# Minibinder edits against an Aha1-like domain

A lone tryptophan, set in a helix and accompanied by phenylalanines and methionines, distinguished this site on the Activator of Hsp90 ATPase homologue 1/2-like C-terminal domain-containing protein. All structures and outcomes here came from computation, so they remain unverified predictions.

Target sequence: MMLDPKTDLSFTRRLAAPRALIWECWTSPDHIPHFFIPAPHQVTRCDIDLRVGGRFNTTFLVEGQEMENTGVYLEVVPQTRLVFTDGYSEGWKPAPDPFMTAILDLEDDGAGGTLYTATARHRSPEARKSHEDMGFHDGWGTVADQLERYAQSLS

Starting minibinder: SERARELQREAVELAKEAREAPDEEVSRLIRELISLVKEYAREIGAKGFSSFSFLLLYYLLNIEAGR

Here is the predicted structure of the unmutated complex.
């Protein structure tokens, strides 16, 4: 994938878990709640239709309030690449104010683990700057930490 | 708009405050943050499929990463 420095934020990290297991975690409704949001907040519903244009919908419970997330997958390459966005809902219905497109690239690290690249692509340089100022690297790094620990607990 | 930018700045600062706050204050600060995110949504005229859930997820990850 070609990064655009004007719109993209990205990092690459080694995760000590096999690529197939990382893929399973990201694509299973049963696994998503264990790493996708930090404790003590919860994912109370995860609804996945794993195909291009299929839904990726979650419900968060945060401080007693439920909040709905709606999105679709744009690319699904087993164990290799997962792309999703809040720019549409199922049926290709455009969202009025999309935040980003997330691009996950997975490669074997040559030692039984995963070379994990997470990219957030934004609709403008201003949106990219805003996301960076909110702490993209810390936030998405925390997801990667939680994912690694969770995946290790499955093996 | 200028109001939307102000709300974003306030949300960023509130998230930073929550990141550093004593445990007994974090819940209150997160509730304030949720309120700011909802106000931002109204300010920009957002309906339905909202980017605010990813924005909120992002704030929560940032807050908890610092704790």
């Amino acid at each position: 994938m070609m990064l655009d420095p004007k719109t993209d934020l990205s990092f690459t990290r080694r995760l000590a878990a096999p690529r197939a297991l990382i893929w399973e975690c990201w694509t299973s409704p049963d696994h998503i709640p264990h790493f996708f949001i930090p404790a003590p907040h919860q994912v109370t519903r995860c609804d996945i239709d794993l195909r291009v244009g299929g839904r990726f919908n979650t419900t968060f419970l945060v401080e007693g309030q439920e909040m709905e997330n709606t999105g679709v997958y744009l690319e699904v390459v087993p164990q290799t690449r997962l792309v999703f966005t809040d720019g549409y809902s199922e049926g290709w219905k455009p969202a009025p104010d999309p935040f980003m497109t997330a691009i996950l690239d997975l490669e074997d690290d040559g030692a039984g683990g995963t070379l994990y690249t997470a990219t957030a692509r934004h609709r403008s340089p201003e949106a990219r700057k805003s996301h960076e100022d909110m702490g993209f690297h810390d936030g998405w790094g925390t997801v990667a930490d939680q994912l690694e620990r969770y995946a290790q607990s499955l093996s | 708009s200028e109001r939307a930018r102000e709300l974003q700045r306030e949300a960023v600062e509130l998230a930073k405050e929550a990141r550093e706050a004593p445990d007994e204050e974090v819940s209150r600060l997160i509730r304030e943050l949720i309120s700011l995110v909802k106000e931002y949504a109204r300010e920009i005229g957002a309906k339905g499929f909202s980017s605010f859930s990813f924005l909120l997820l992002y704030y929560l990850l940032n807050i908890e990463a610092g704790r």

The binder's third helix lay along the site, while its second reached target Val62 to Met67. Each variant was built on, and compared with, the current lead.

## p.Leu61Phe

The p.Leu61Phe variant came out behind in the prediction. In the third helix, binder Leu61 had rested against target Pro38, Gly139, Thr142 and Val143. With phenylalanine, no reliable binding arrangement emerged, leaving the cause unclear.

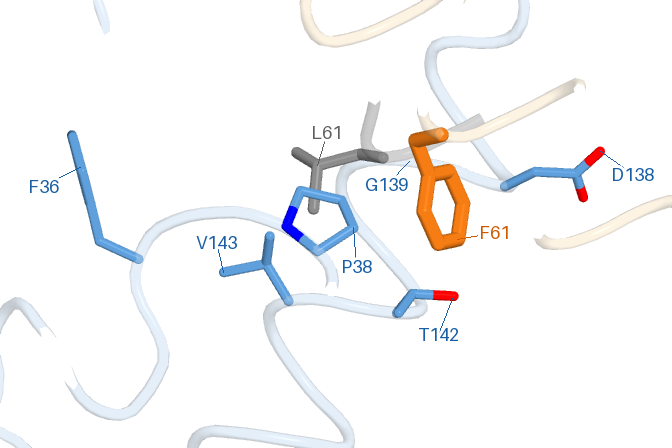
The p.Leu61Phe edit near target Pro38 and Val143, with the old side chain gray, the new one orange and target residues blue. In every panel, a dashed line is a polar contact in that particular model; the description keeps to bonds found in a majority of the models.

## p.Ser27Asn + p.Ser53Lys

Together, p.Ser27Asn + p.Ser53Lys were predicted to weaken binding. Binder Ser27, in the second helix, had hydrogen-bonded to target Glu63, and loop residue Ser53 had touched target Asn69. The variant could not be placed with confidence, and either larger side chain might have been responsible.

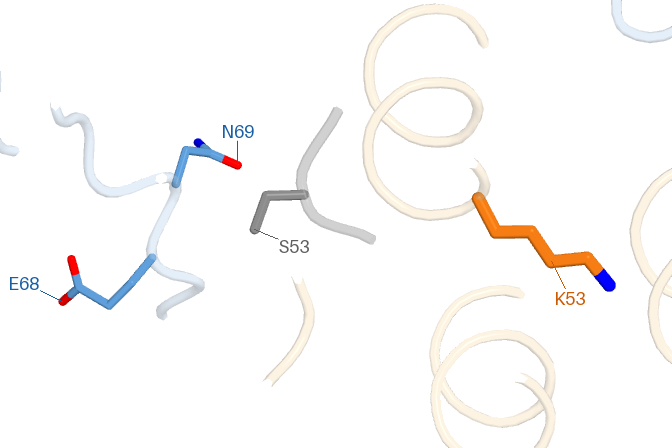
The p.Ser53Lys edit, overlaid on the earlier pose, beside target Glu68 and Asn69.

## p.Phe49Lys

With p.Phe49Lys came a predicted gain, and the variant became the current lead. The loop phenylalanine had made no lasting target contact, whereas lysine brushed target Glu68 and Thr70. A positive charge near the glutamate plausibly suited this edge better than an unused ring.

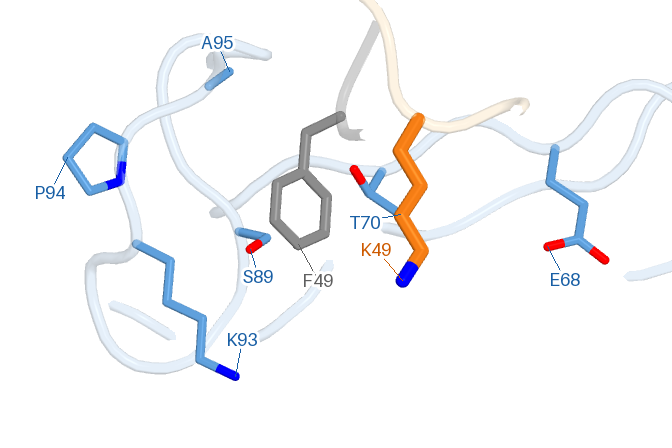
The p.Phe49Lys edit near target Glu68 and Thr70.

## p.Gln8Phe + p.Glu64Gln

Combining p.Gln8Phe + p.Glu64Gln gave a poorer predicted binder. Position 8, in the first helix, traded a glancing contact with target Asp97 for packing against target Ser130. In the third helix, neutral Gln64 still touched target His41 but lost glutamate's hydrogen bond to it and the contact with target Pro38, a possible source of the cost.

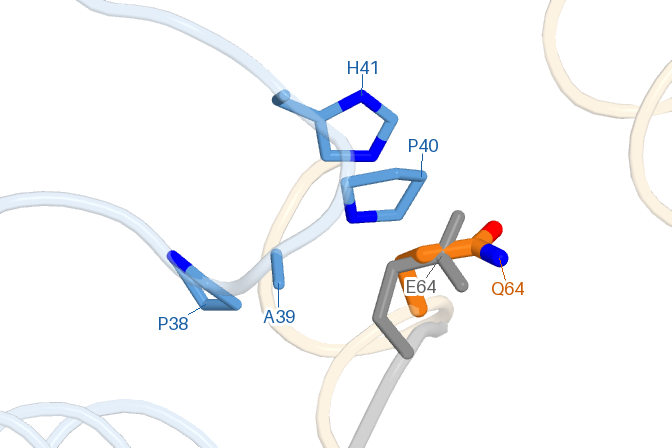
The p.Glu64Gln edit beside target Pro38 and His41.

## p.Ile34Phe + p.Leu61Ser

The pair p.Ile34Phe + p.Leu61Ser produced a predicted loss. Binder position 34, in the second helix, left target Val62 and Met67 for Gln65, while small, polar Ser61 kept none of leucine's contacts. The binder shifted, perhaps because two hydrophobic supports had gone at once.

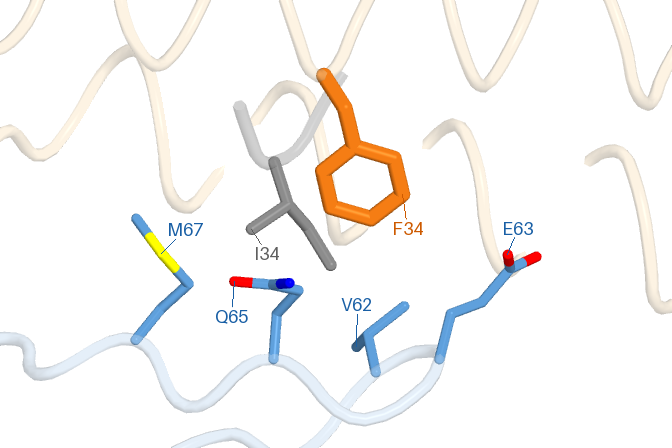
The p.Ile34Phe edit near target Val62, Gln65 and Met67.

## p.Leu56Val + p.Asn62Gly

The p.Leu56Val + p.Asn62Gly variant came out ahead in the prediction and became the current lead. Both third-helix positions lost contact: Val56 only grazed target Met67, which leucine had packed against, and Gly62 gave up asparagine's hydrogen bond to the target Met134 backbone and its contact with Gly135. The contacts did not explain the gain.

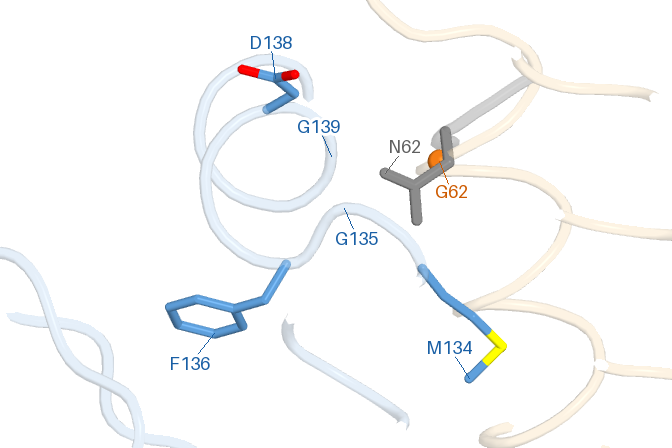
The p.Asn62Gly edit beside target Met134 and Gly135.

## p.Lys16Tyr + p.Lys38Ile

A large predicted loss followed p.Lys16Tyr + p.Lys38Ile. Binder Lys16, in the first helix, had lightly touched target Asp133, and Lys38 had hydrogen-bonded to target Gln65. No dependable pose remained. Removing two positive charges facing an acidic target may have hurt, although neither edit was isolated.

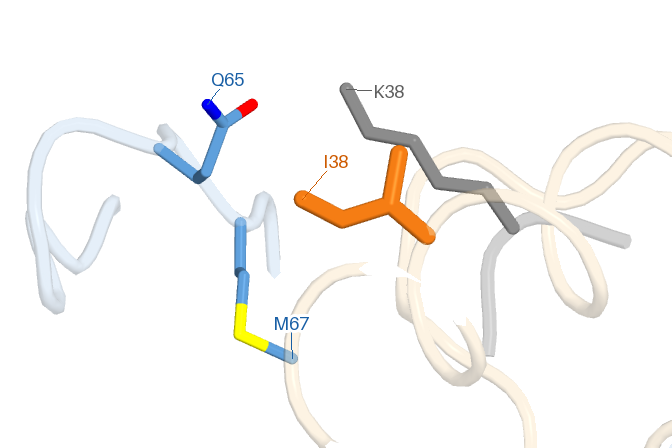
The p.Lys38Ile edit near target Gln65 and Met67.

## p.Val56Phe

On its own, p.Val56Phe was predicted to strengthen binding, and it joined the current lead. Where valine had scarcely reached target Met67, the ring packed against both Met67 and Val62, probably covering this nonpolar patch more fully.

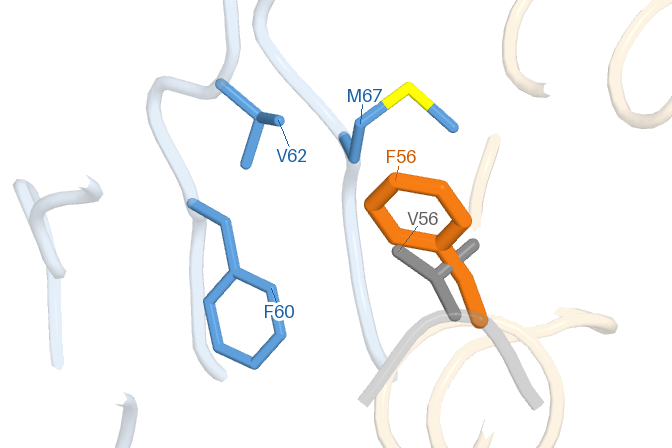
The p.Val56Phe edit among target Phe60, Val62 and Met67.

## p.Leu61Trp + p.Glu64Tyr

The p.Leu61Trp + p.Glu64Tyr variant was a poorer predicted binder. Binder Trp61 kept leucine's contacts, added target Phe36 and Ile37, and hydrogen-bonded to the Phe36 backbone. Binder Tyr64 preserved glutamate's contacts with target Pro38 and His41. Elsewhere, binder Tyr58 lost its hydrogen bond to target Ser130, but the contacts offered no clear explanation.

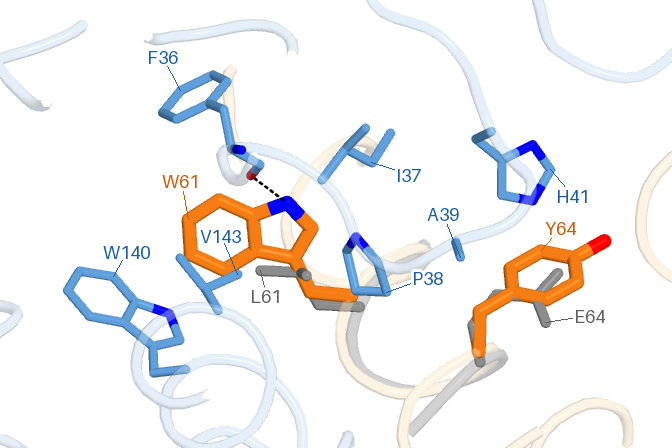
The p.Leu61Trp + p.Glu64Tyr edits near target Phe36, Pro38, His41 and Trp140.

## p.Glu64Tyr

Alone, p.Glu64Tyr also fell behind in the prediction. Tyrosine touched target His41 without hydrogen-bonding to it, and lost target Pro38. A carboxylate may simply have been the better partner for that histidine.

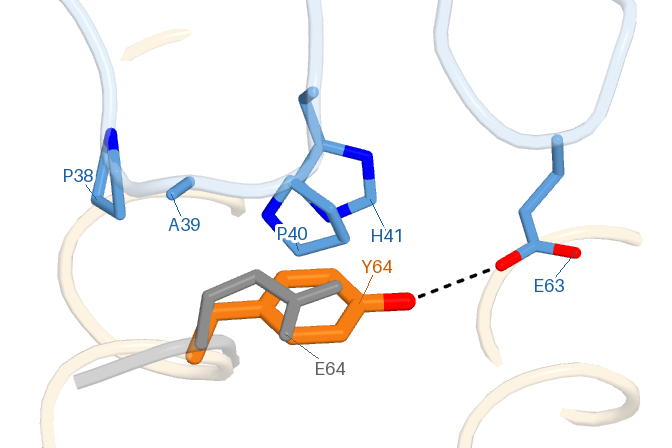
The p.Glu64Tyr edit beside target Pro38 and His41.

## p.Lys38Arg + p.Glu64Tyr

The combination p.Lys38Arg + p.Glu64Tyr was predicted to weaken binding. Binder Arg38 kept the hydrogen bond to target Gln65, packed against it and bonded to the target Glu66 backbone. Tyr64 retained glutamate's contacts this time, including the hydrogen bond, suggesting that the missing charge mattered more than those contacts.

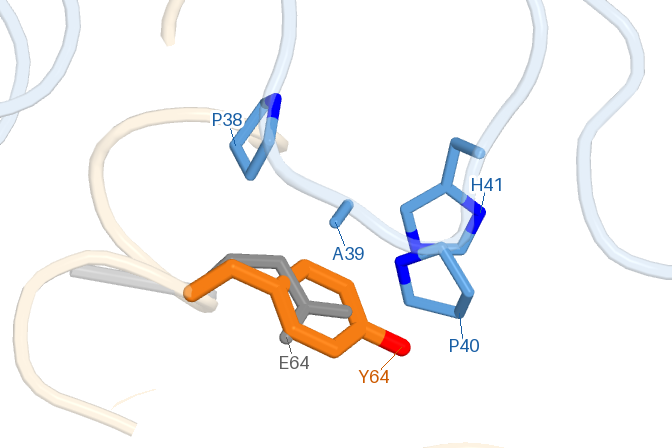
The p.Glu64Tyr edit of this pair, near target Pro38 and His41.

## p.Phe52Ala

The prediction was essentially unchanged by p.Phe52Ala, which was not kept. The loop ring had only skimmed target Asn69, and alanine made no steady contact. Binder Ser51 gained a hydrogen bond to the target Glu68 backbone. The ring appeared dispensable at this stage.

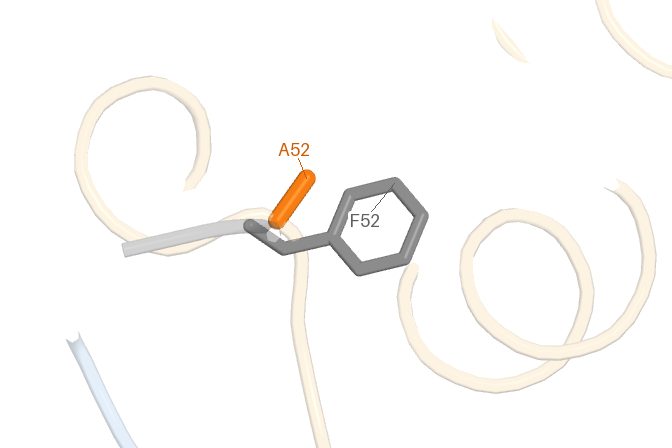
The p.Phe52Ala edit, with no target residue close enough to draw.

## p.Ala18Ile + p.Tyr58Asn

Pairing p.Ala18Ile + p.Tyr58Asn brought a predicted loss. Neither residue at first-helix position 18 engaged the target. In the third helix, Asn58 kept tyrosine's packing against target Phe99 and His131, lost Met134, and exchanged a hydrogen bond to target Ser130 for bonds to His131 and Trp140. The two edits' effects could not be separated.

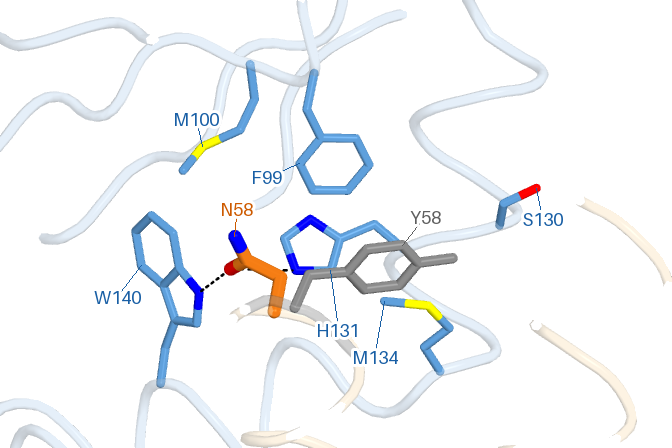
The p.Tyr58Asn edit among target Phe99, Ser130, His131 and Trp140.

## p.Phe54Ser

The p.Phe54Ser edit was predicted to weaken binding. Early in the third helix, Phe54 had nestled against target Phe84, Thr85, Asp86 and Met100. Serine hydrogen-bonded to target Asn69 and Asp86, which apparently could not repay the lost hydrophobic burial.

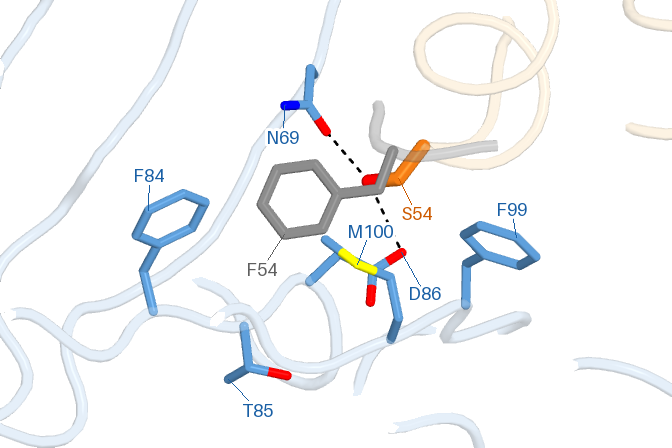
The p.Phe54Ser edit near target Asn69, Phe84, Asp86 and Met100.

## p.Arg31Met + p.Leu60Phe

The p.Arg31Met + p.Leu60Phe variant came out far behind in the prediction. In the second helix, Met31 still touched target Glu63 but could not form arginine's salt bridge. Binder Phe60 added target Pro38 to leucine's contacts with His41 and Val62. Either the lost charge pair or the bulkier ring could have been costly.

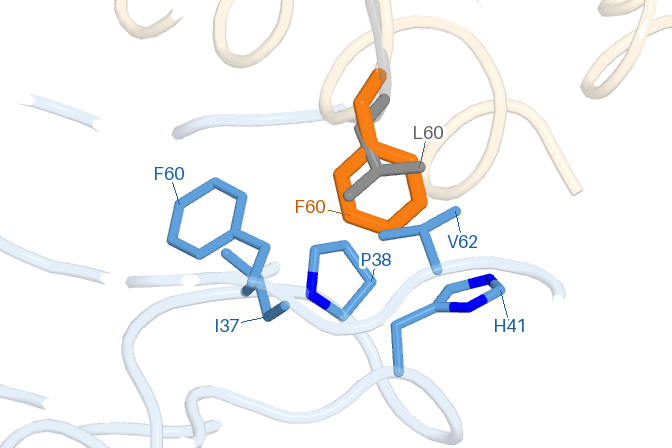
The p.Leu60Phe edit near target Pro38, His41 and Val62.

## p.Tyr58Asn + p.Leu60Ile

Together, p.Tyr58Asn + p.Leu60Ile made a better predicted binder, which became the current lead. Binder Asn58 again hydrogen-bonded to target His131 and Trp140, and Ile60 kept leucine's contacts with target His41 and Val62. Binder Phe52 also gained a backbone-to-backbone hydrogen bond with target Thr70. Since Asn58 had featured in both a predicted loss and a gain, its value may have depended on the accompanying edit.

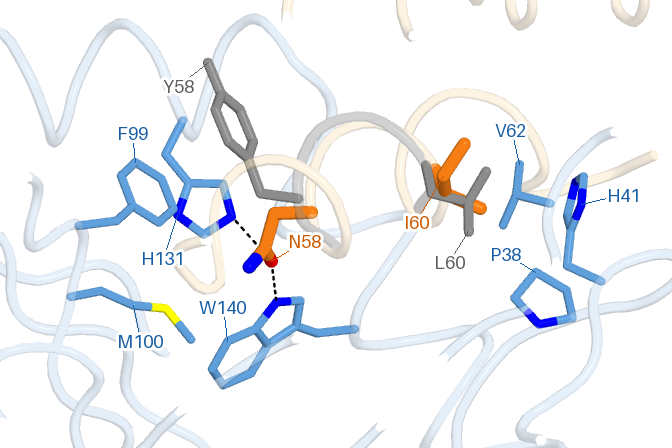
The p.Tyr58Asn + p.Leu60Ile edits near target His41, Val62, His131 and Trp140.

## p.Leu57Lys + p.Leu61Trp

A predicted loss came with p.Leu57Lys + p.Leu61Trp. In the third helix, Lys57 kept target Phe36 and Phe60 but lost Ile37, placing a charge beside aromatic rings. Binder Trp61 added packing against target Phe36 and Trp140, plus the hydrogen bond to the Phe36 backbone.

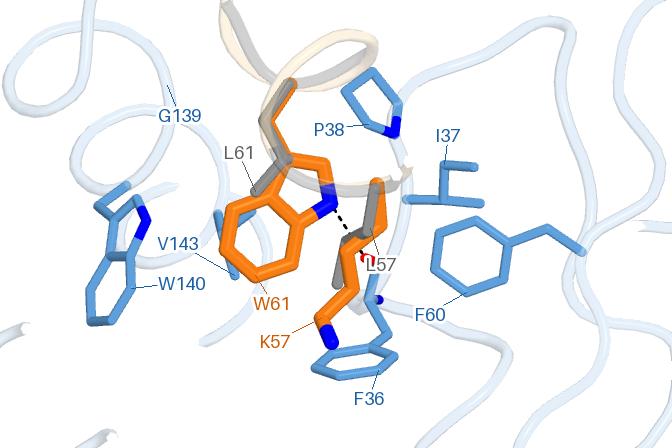
The p.Leu57Lys + p.Leu61Trp edits among target Phe36, Ile37, Phe60 and Trp140.

## p.Leu61Trp

By itself, p.Leu61Trp drew level in the prediction and was not kept. Tryptophan again reached target Phe36 and Trp140 and made the backbone bond, but lost target Ile37. This pointed to Lys57 as the previous variant's likely liability, and suggested that size alone had not caused the trouble with binder Phe61.

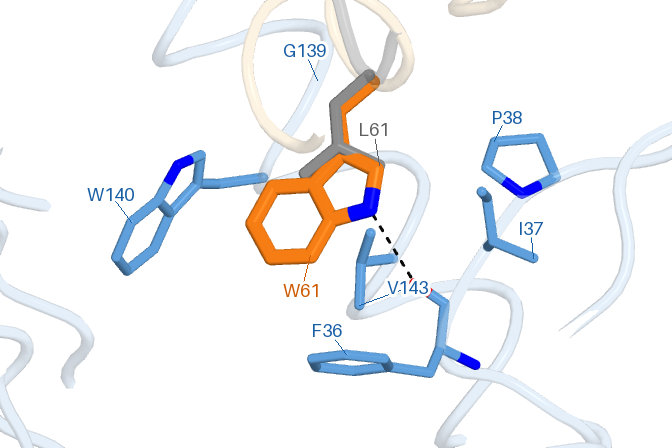
The p.Leu61Trp edit near target Phe36, Pro38 and Trp140.

## The resulting design

The best design was the p.Tyr58Asn + p.Leu60Ile variant: SERARELQREAVELAKEAREAPDEEVSRLIRELISLVKEYAREIGAKGKSSFSFLFLNYILGIEAGR

Relative to the start, it carried p.Phe49Lys + p.Leu56Phe + p.Tyr58Asn + p.Leu60Ile + p.Asn62Gly. It was a far better predicted binder, with a confidently modelled interface.

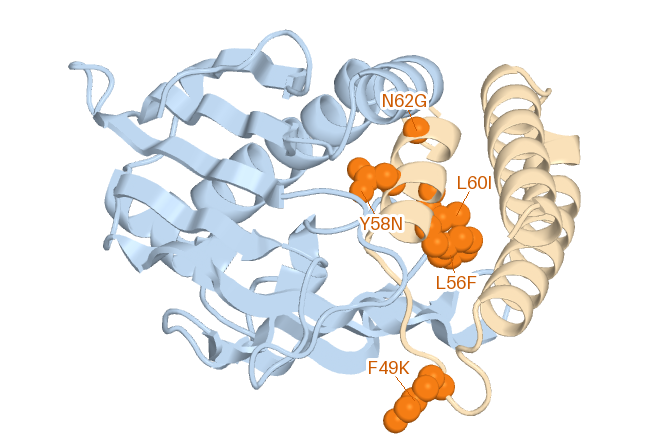
The whole final complex, with the target pale blue, the binder pale orange and side chains that differ from the start as orange spheres.

## What the predictions favored

The predictions favored a hydrophobic face on the binder's third helix: Phe54 against target Phe84 and Met100, Phe56 over target Val62 and Met67, and Leu57 against target Phe36, Ile37 and Phe60. Position 61, beside target Pro38 and Val143, accepted leucine or tryptophan. Binder Asn58, bonded to target His131 and Trp140, was favored in combination with Ile60, and Gly62 was likewise never tested alone.

Around that core, the predictions favored charge, most directly binder Glu64 at target His41 and Lys49 near target Glu68. Variants removing binder Arg31, which paired with target Glu63, or Lys16 and Lys38, which faced target Asp133 and Gln65, suffered the largest predicted losses, though each carried two edits.

The edits to avoid were serine at binder position 54, phenylalanine at 61, tyrosine at 64 and probably lysine at 57. Extra hydrogen bonds or larger rings did not reliably improve predicted binding, so keeping the core nonpolar and its rim charged was the safer guide.